Researcher: The target is the DUF2945 domain-containing protein from Actinomadura bangladeshensis.

Target sequence: MEQFSVGDHVRWNSEAGYVEGVIIKKHTKDVEYKGHMRRCSKDDPQYEIQSDKTDHVAMHKGKALTKL

Starting antibody Fv, numbered sequentially along each chain: VH: QVQLVQSGAEVKKPGASVKVSCKASGYTFTNYTIHWVRQAPGQGLEWMGTILVLIGYKNYAQKFQGRVSMTRDTSTSTVYMELSSLRYEDTAVYYCARLHSEDDDDSPDDDIDALGYWGQGTLVTVSS VL: QSVLTQPASVSGSPGQSITISCTGTSSEVRNFNYVSWYQQHPGKAPKLMIYEASKRPSGVSSRFSGSKSGNTASLTISGLQAEDEADYYCFSEAGVLIYVFGGGTKLTVL

The two are predicted to dock like this:
Amino acid sequence: MEQFSVGDHVRWNSEAGYVEGVIIKKHTKDVEYKGHMRRCSKDDPQYEIQSDKTDHVAMHKGKALTKL
Amino acid sequence: QVQLVQSGAEVKKPGASVKVSCKASGYTFTNYTIHWVRQAPGQGLEWMGTILVLIGYKNYAQKFQGRVSMTRDTSTSTVYMELSSLRYEDTAVYYCARLHSEDDDDSPDDDIDALGYWGQGTLVTVSS
Amino acid sequence: QSVLTQPASVSGSPGQSITISCTGTSSEVRNFNYVSWYQQHPGKAPKLMIYEASKRPSGVSSRFSGSKSGNTASLTISGLQAEDEADYYCFSEAGVLIYVFGGGTKLTVL
């Protein structure tokens, strides 16, 4: 499974189309996000991404991301 | 041999600004996040903000939004914290701190959110 | 008041064990898997004692241990010594790259 690093510029698909942003955090252990526990492991991490265009921070698994 | 060496003590008047520097050595500067923490006399530790050195991304405690600016200069391996519109209650020791690492490997662990290396502190006194 | 609650003070006698608690809510403290603890003697910078809830950095005595359960993290000091008299702080992420210290606990060794 492709993995990313903090600082990588990435793209993902949202309800409004493709969105781009920068990875600001990588989680390899379970973490609570917006009231829900998100499963994370070293083999299947999840990433927090600061959107280029807005103040929004999204959280996605690597399979949802494309490195730009 | 990780070292964080901060600029010297400052005395400022209310309404002025202060810019504290933190020069890093002994590691790859862009590999690690730097935090700023202050401590007023007789008080506890107060987190001010963080800067992801590689990309310059910053996040500040809400209390300091609009008054604090954190920057870095990769050519001198130095981070800066500037606090404006100073008040008497901003009198404190200001610390820079780097994330902890356990290995000799100059490669950060992705999950360590702990402040393993601290600067010596910079006393900022706000008085008339 | 901090979103991480610590007792203001604790005390113990040499040789005993003491525990310092750090309590928050899941909506205010998002990840106690990453909580860390700091010791601070007067006039000194803080020193990292525990990271990731229970791991000790190299050079920290095995008398210091950490644990978590639910929304409470704990620092336990066994075999209490006079030099353990200090202030102790917990530290955790409260939002995306937003962090908070507990209010601190003064440990007195009697």
């Amino acid at each position: 499974m492709e993995q990313f690093s903090v600082g990588d510029h990435v793209r993902w698909n949202s309800e409004a189309g493709y969105v781009e942003g920068v990875i600001i955090k990588k989680h390899t252990k379970d973490v609570e996000y917006k009231g829900h526990m998100r499963r994370c492991s070293k083999d299947d991490p999840q990433y927090e991404i600061q959107s280029d265009k807005t103040d929004h921070v999204a959280m996605h698994k690597g399979k949802a991301l494309t490195k730009l | 041999q990780v070292q964080l060496v901060q600029s010297g003590a400052e005395v400022k008047k209310p309404g002025a600004s202060v810019k504290v520097s933190c020069k890093a050595s002994g590691y790859t500067f862009t590999n690690y996040t730097i935090h700023w923490v202050r401590q007023a006399p007789g008080q506890g530790l107060e987190w001010m903000g963080t800067i992801l050195v590689l990309i310059g991304y910053k996040n500040y405690a809400q209390k300091f939004q609009g008054r604090v600016s954190m920057t870095r200069d990769t050519s001198t391996s130095t981070v800066y914290m500037e606090l404006s519109s100073l008040r008497y209650e901003d009198t404190a020791v200001y610390y820079c701190a780097r994330l902890h690492s356990e290995d000799d490997d100059d490669s950060p662990d992705d999950d360590i959110d702990a402040l393993g290396y601290w600067g010596q502190g910079t006393l900022v006194t706000v008085s008339s | 008041q901090s979103v991480l609650t610590q007792p203001a003070s604790v005390s113990g006698s040499p040789g005993q064990s003491i525990t310092i608690s750090c309590t928050g809510t899941s909506s205010e403290v998002r990840n106690f898997n990453y909580v860390s603890w700091y010791q601070q003697h007067p006039g000194k910078a803080p020193k990292l004692m525990i990271y990731e809830a229970s791991k000790r950095p190299s050079g920290v005595s095995s008398r210091f241990s950490g644990s978590k359960s639910g929304n409470t993290a704990s620092l336990t000091i066994s075999g209490l010594q006079a030099e353990d008299e200090a202030d102790y702080y917990c530290f955790s992420e409260a939002g995306v790259l937003i962090y908070v210290f507990g209010g601190g606990t003064k440990l007195t060794v009697l």

Modeller: Every structure and binding effect discussed here is computed rather than measured.

Researcher: The first round makes heavy-chain L52F. What happens?

Modeller: It is expected to reduce affinity sharply. Heavy-chain L52, in CDR-H2, rests against target I24, and with phenylalanine the complex cannot be modelled reliably. Both side chains are hydrophobic, so the rigid ring may simply be too bulky here.

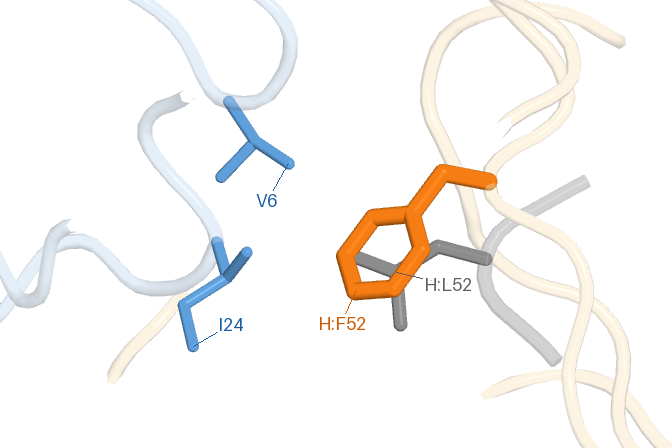
Heavy-chain L52F beside target V6 and I24, with the old side chain gray, the new one orange and target residues blue. These views use one predicted model apiece and draw its polar contacts as dashes; the text counts only contacts that most of the models share.

Researcher: What about heavy-chain Y57M+D111P with light-chain E52D?

Modeller: That combination is expected to reduce affinity. Heavy-chain Y57 lies against target I24 and hydrogen-bonds to Q50, while heavy-chain D111, in CDR-H3, hydrogen-bonds to target T28. Methionine and proline lack those polar groups. Light-chain E52, in CDR-L2, forms a salt bridge with target K29, which a shorter aspartate might not reach. The variant's pose is uncertain, and the edits' effects are inseparable.

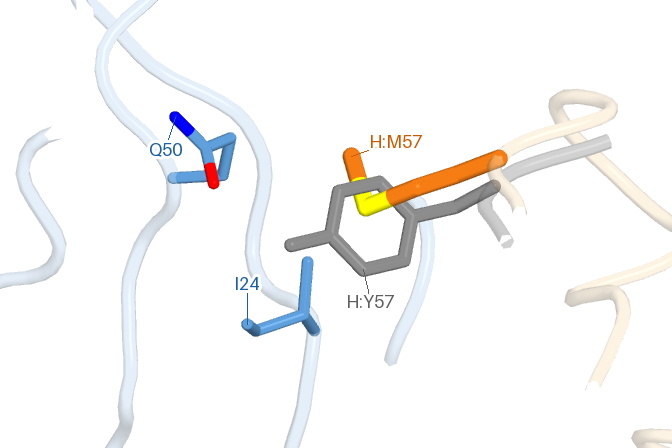
Heavy-chain Y57M with target I24 and Q50.

Researcher: And heavy-chain D113Y with light-chain S26R+R30V?

Modeller: These are expected to reduce affinity greatly. Heavy-chain D113 pairs with target K25. In CDR-L1, light-chain R30 has a salt bridge to target E48 and a backbone hydrogen bond to E32, which light-chain S26 only grazes. No dependable pose emerges, plausibly because tyrosine and valine cannot sustain the charge pairs.

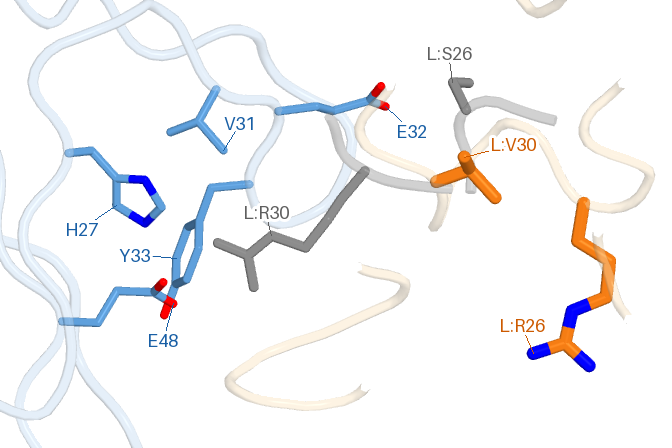
Light-chain S26R+R30V overlaid on the earlier pose, near target H27, V31, E32, Y33 and E48.

Researcher: How does heavy-chain D113V with light-chain N33E+L97T fare?

Modeller: It too is expected to reduce affinity by a wide margin, and its placement is unresolved. Valine removes the charge facing target K25. Light-chain N33 hydrogen-bonds to the backbone of target D30, a role glutamate may fill poorly. Light-chain L97, in CDR-L3, covers target I24, and threonine offers less hydrophobic surface. Any of these could matter.

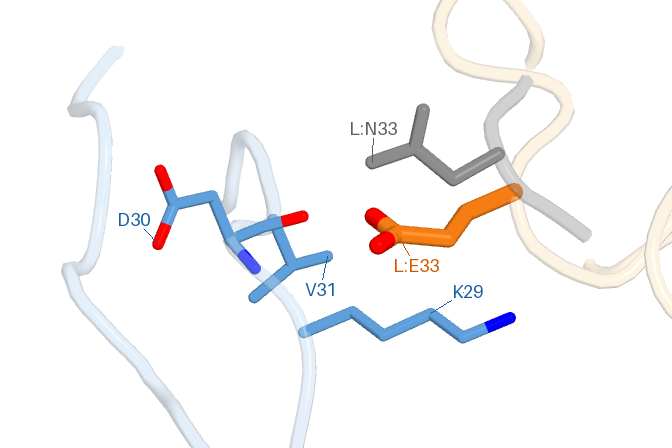
Light-chain N33E with target K29, D30 and V31.

Researcher: Next is heavy-chain D113L with light-chain E93V.

Modeller: The pair is expected to reduce affinity steeply. Both original residues form salt bridges with target K25, though light-chain E93 also sits near the like-charged target E48. With hydrophobic replacements, no trustworthy pose is found. The lysine probably needs acidic partners, although heavy-chain D113 never changes alone.

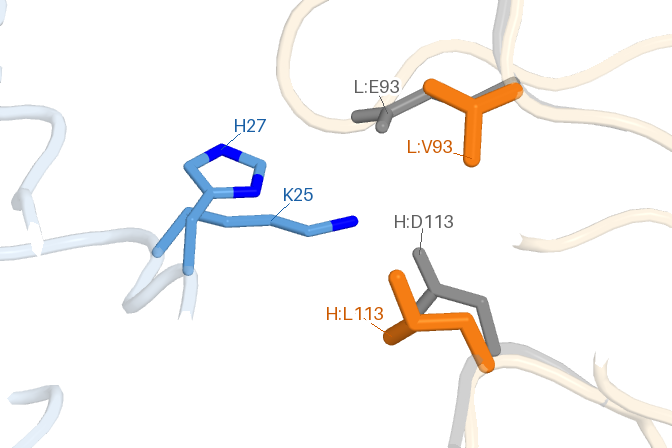
Light-chain E93V and heavy-chain D113L overlaid on the earlier pose, near target K25 and H27.

Researcher: What does light-chain Y34Q do by itself?

Modeller: It is expected to enhance affinity, and replaces the starting design as the current lead. The CDR-L1 tyrosine leans on target K29, whereas glutamine makes no lasting contact in this model. Heavy-chain D111, however, gains contact with target H27 and a hydrogen bond to the K29 backbone, and light-chain E93 is no longer close to target E48. Removing the ring may let neighbouring loops settle better.

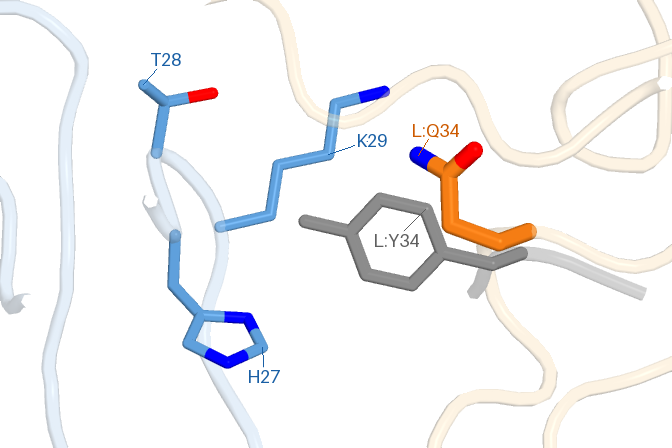
Light-chain Y34Q with target H27, T28 and K29.

Researcher: On that lead, what about light-chain N31S+N33D+V35I?

Modeller: Together they are expected to enhance affinity, and all carry forward. Light-chain N31 and N33 only skim the target in the lead. Now S31 hydrogen-bonds to the backbone of target D30, and D33 lies against target K29, a suitable neighbour for an acid. Position 35 stays out of contact. Light-chain R30 engages target V31 and E32 more closely, while heavy-chain D111 loses its recent gains. A better-seated CDR-L1 may explain the result.

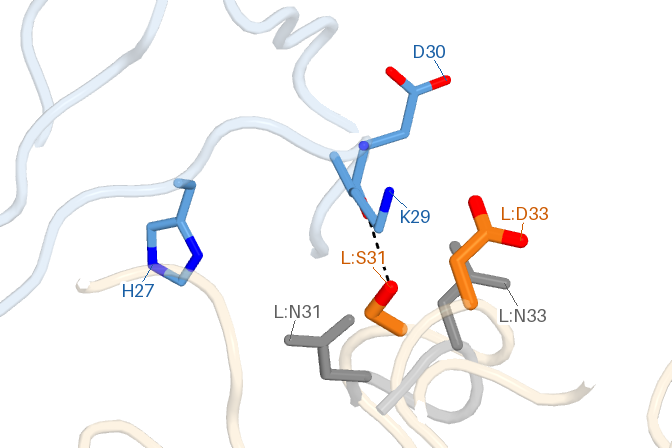
Light-chain N31S+N33D with target H27, K29 and D30.

Researcher: And light-chain R30G+S31Y+D33R, in the same loop?

Modeller: That is expected to reduce affinity severely, and the pose becomes unreliable. Glycine gives up the arginine's salt bridges to target E32 and E48. Tyrosine adds bulk where serine meets the target D30 backbone, and the new arginine puts positive charge by target K29. Each is a plausible cause.

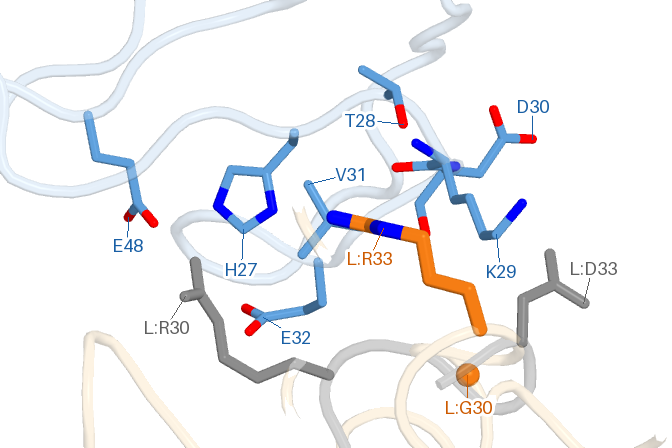
Light-chain R30G and D33R overlaid on the earlier pose, near target K29, D30, V31, E32 and E48.

Researcher: How does light-chain E93Y alone compare?

Modeller: It is expected to reduce affinity heavily. The CDR-L3 tyrosine contacts target K25 and H27 and hydrogen-bonds to E48, but the salt bridge to K25 is gone. The pose shifts, and light-chain R30 loses its hold on target V31 and E48. As with valine here, the missing charge seems important, despite the glutamate's proximity to target E48.

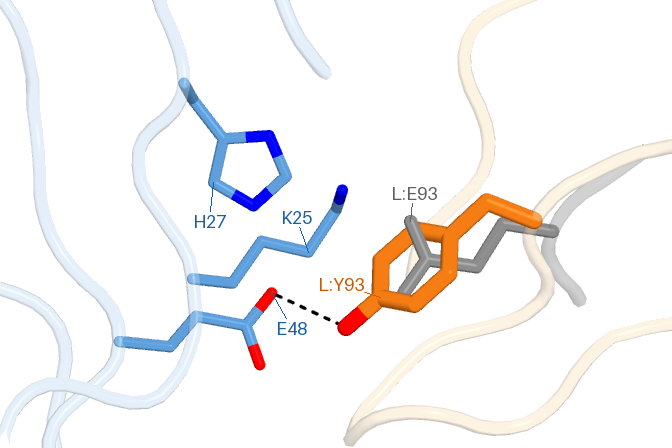
Light-chain E93Y with target K25, H27 and E48.

Researcher: What follows from heavy-chain L54G with light-chain S31T+D33S?

Modeller: This set is expected to reduce affinity substantially. Glycine loses the leucine's faint contact with target V6 and G7. Light-chain T31 lacks the serine's hydrogen bond to target D30, and S33 only brushes K29. Light-chain R30 also loses its salt bridge to target E32, though heavy-chain D110 gains contact with target T28. CDR-L1 may be sensitive to small changes, but the heavy-chain edit could contribute.

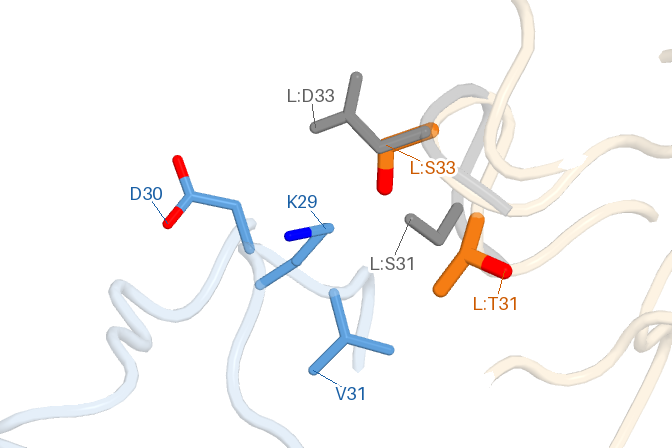
Light-chain S31T+D33S with target K29, D30 and V31.

Researcher: Then heavy-chain D105S with light-chain V96I?

Modeller: This round is expected to enhance affinity and becomes the current lead. In CDR-L3, valine touches target E48, while the larger isoleucine also reaches Y33 and V57. Light-chain S31 gains contact with target V31 too. Fuller hydrophobic packing is an appealing explanation, but heavy-chain D105S, although it makes no steady contact, may share the credit.

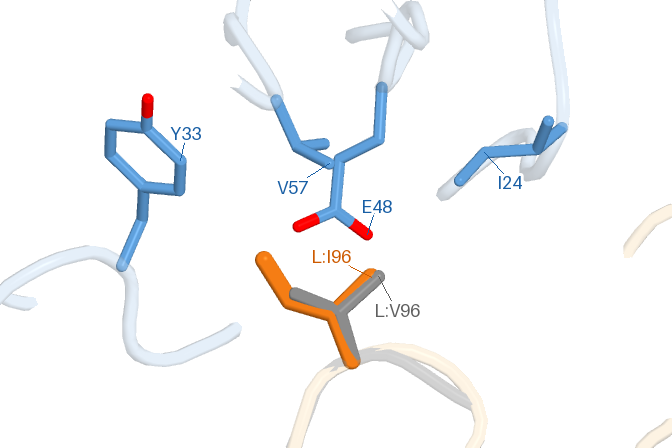
Light-chain V96I with target I24, Y33, E48 and V57.

Researcher: What about light-chain Q34I?

Modeller: Isoleucine here is expected to reduce affinity. In the current lead the glutamine does lie against target K29, whereas isoleucine hardly reaches it. Light-chain S31 loses contact with target V31, and light-chain L97 with target K25. A slender, flexible polar side chain may fit here better than a branched or aromatic one.

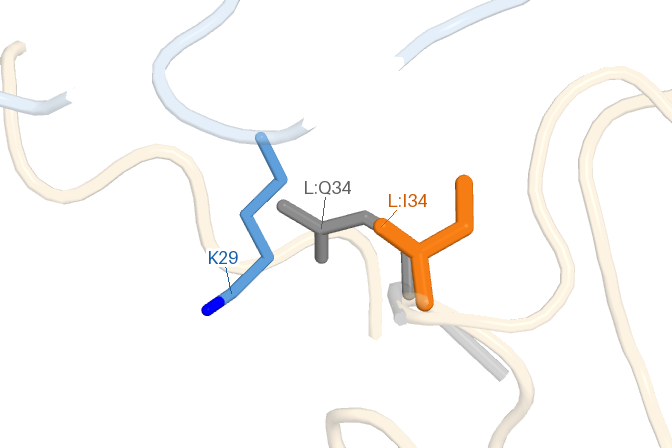
Light-chain Q34I with target K29.

Researcher: And heavy-chain Y32H, in CDR-H1?

Modeller: It is expected to reduce affinity. Neither side chain holds a target contact, so direct interactions do not explain this. Heavy-chain D111 loses its grip on target T28, and heavy-chain D110 leaves target K26, which pairs with heavy-chain D109 instead. The tyrosine may help position CDR-H3.

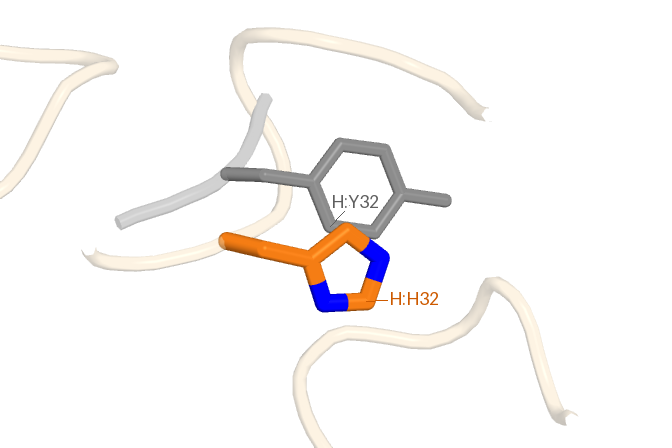
Heavy-chain Y32H, with no target residue near enough to draw.

Researcher: How about heavy-chain Y57V with light-chain Q34D?

Modeller: The two are expected to reduce affinity strongly. Valine scarcely meets target I24 and Q50 and cannot make the tyrosine's hydrogen bond. Light-chain D34 gains a salt bridge with target K29, and light-chain K55 no longer sits near that like charge, but light-chain R30 loses its bridge to target E32. The new charge pair apparently does not offset the losses.

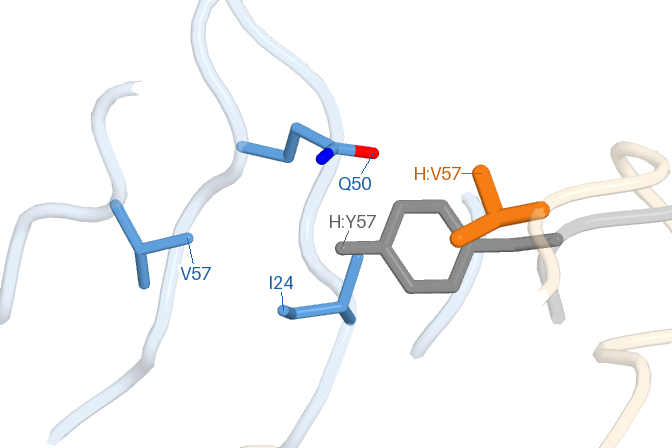
Heavy-chain Y57V with target I24, Q50 and V57.

Researcher: What of heavy-chain D111W with light-chain R30N+E52Q?

Modeller: They are expected to reduce affinity drastically, with no settled pose. In the lead, heavy-chain D111 hydrogen-bonds to target T28 and, like light-chain E52, pairs with target K29. Light-chain R30 bridges to target E32 and E48. Every replacement is neutral, so lost charge pairing is a likely cause, perhaps alongside tryptophan's bulk.

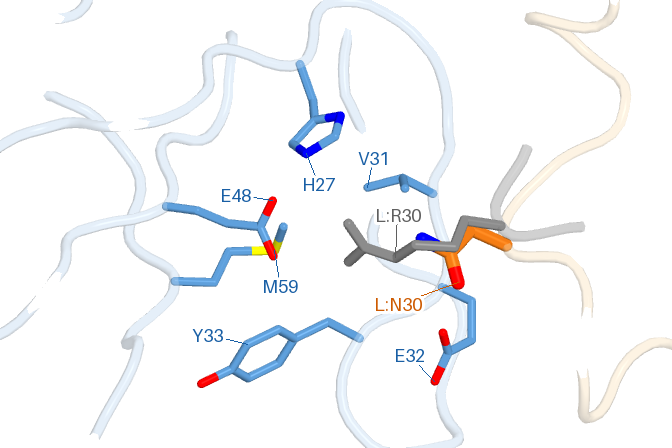
Light-chain R30N overlaid on the earlier pose, near target V31, E32, Y33 and E48.

Researcher: And heavy-chain D110N+I112T with light-chain F32W?

Modeller: These are expected to enhance affinity, and all are kept. Heavy-chain D110 touches target K26, but none of the new side chains makes a lasting target contact, and light-chain L97 loses contact with target K25. The contacts do not account for the gain, which might come from the shape of CDR-H3 or CDR-L1.

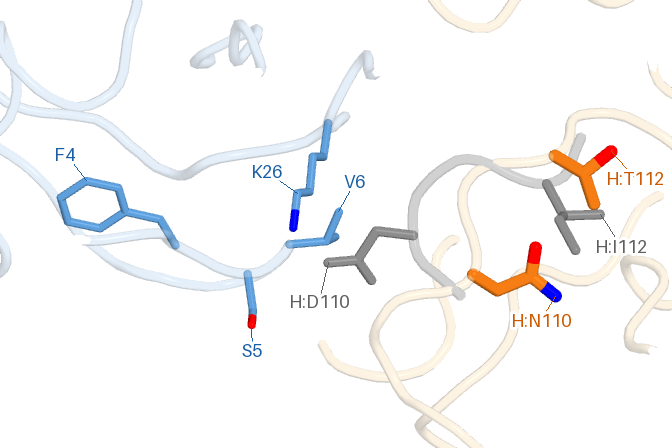
Heavy-chain D110N+I112T with target F4, S5, V6 and K26.

Researcher: Which design is best overall?

Modeller: That last one, which is expected to enhance affinity greatly over the start and has a confidently modelled interface. It carries heavy-chain D105S+D110N+I112T and light-chain N31S+F32W+N33D+Y34Q+V35I+V96I.

Final sequence: VH: QVQLVQSGAEVKKPGASVKVSCKASGYTFTNYTIHWVRQAPGQGLEWMGTILVLIGYKNYAQKFQGRVSMTRDTSTSTVYMELSSLRYEDTAVYYCARLHSEDDSDSPDNDTDALGYWGQGTLVTVSS VL: QSVLTQPASVSGSPGQSITISCTGTSSEVRSWDQISWYQQHPGKAPKLMIYEASKRPSGVSSRFSGSKSGNTASLTISGLQAEDEADYYCFSEAGILIYVFGGGTKLTVL

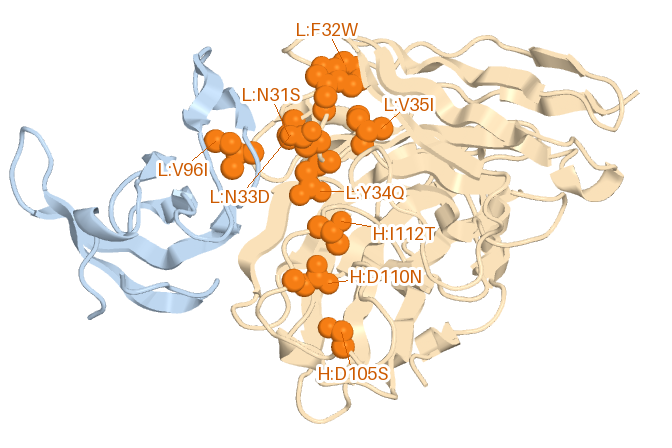
The final complex, with the target pale blue, the binder pale orange and side chains differing from the start as orange spheres.

Researcher: What does this target want from a binder?

Modeller: The predictions favor matched charges beside well-fitted hydrophobic contacts. Target K25 takes acids at heavy-chain 113 and light-chain 93, target K29 takes light-chain E52, and target E32 and E48 take light-chain R30. Target I24 suits leucines at heavy-chain 52 and light-chain 97, plus heavy-chain Y57, which also hydrogen-bonds to target Q50. Light-chain I96 fits against target Y33 and V57. The target's T28 to D30 loop suits compact polar partners: heavy-chain D111 and light-chain S31, D33 and Q34.

They disfavor neutralizing those charge pairs, a phenylalanine at heavy-chain 52, tyrosine or isoleucine at light-chain 34, and histidine for heavy-chain Y32, even though it lies off the interface. Those single-position findings, along with light-chain E93, are the firmest; the other preferences rest on modelled contacts and combined edits.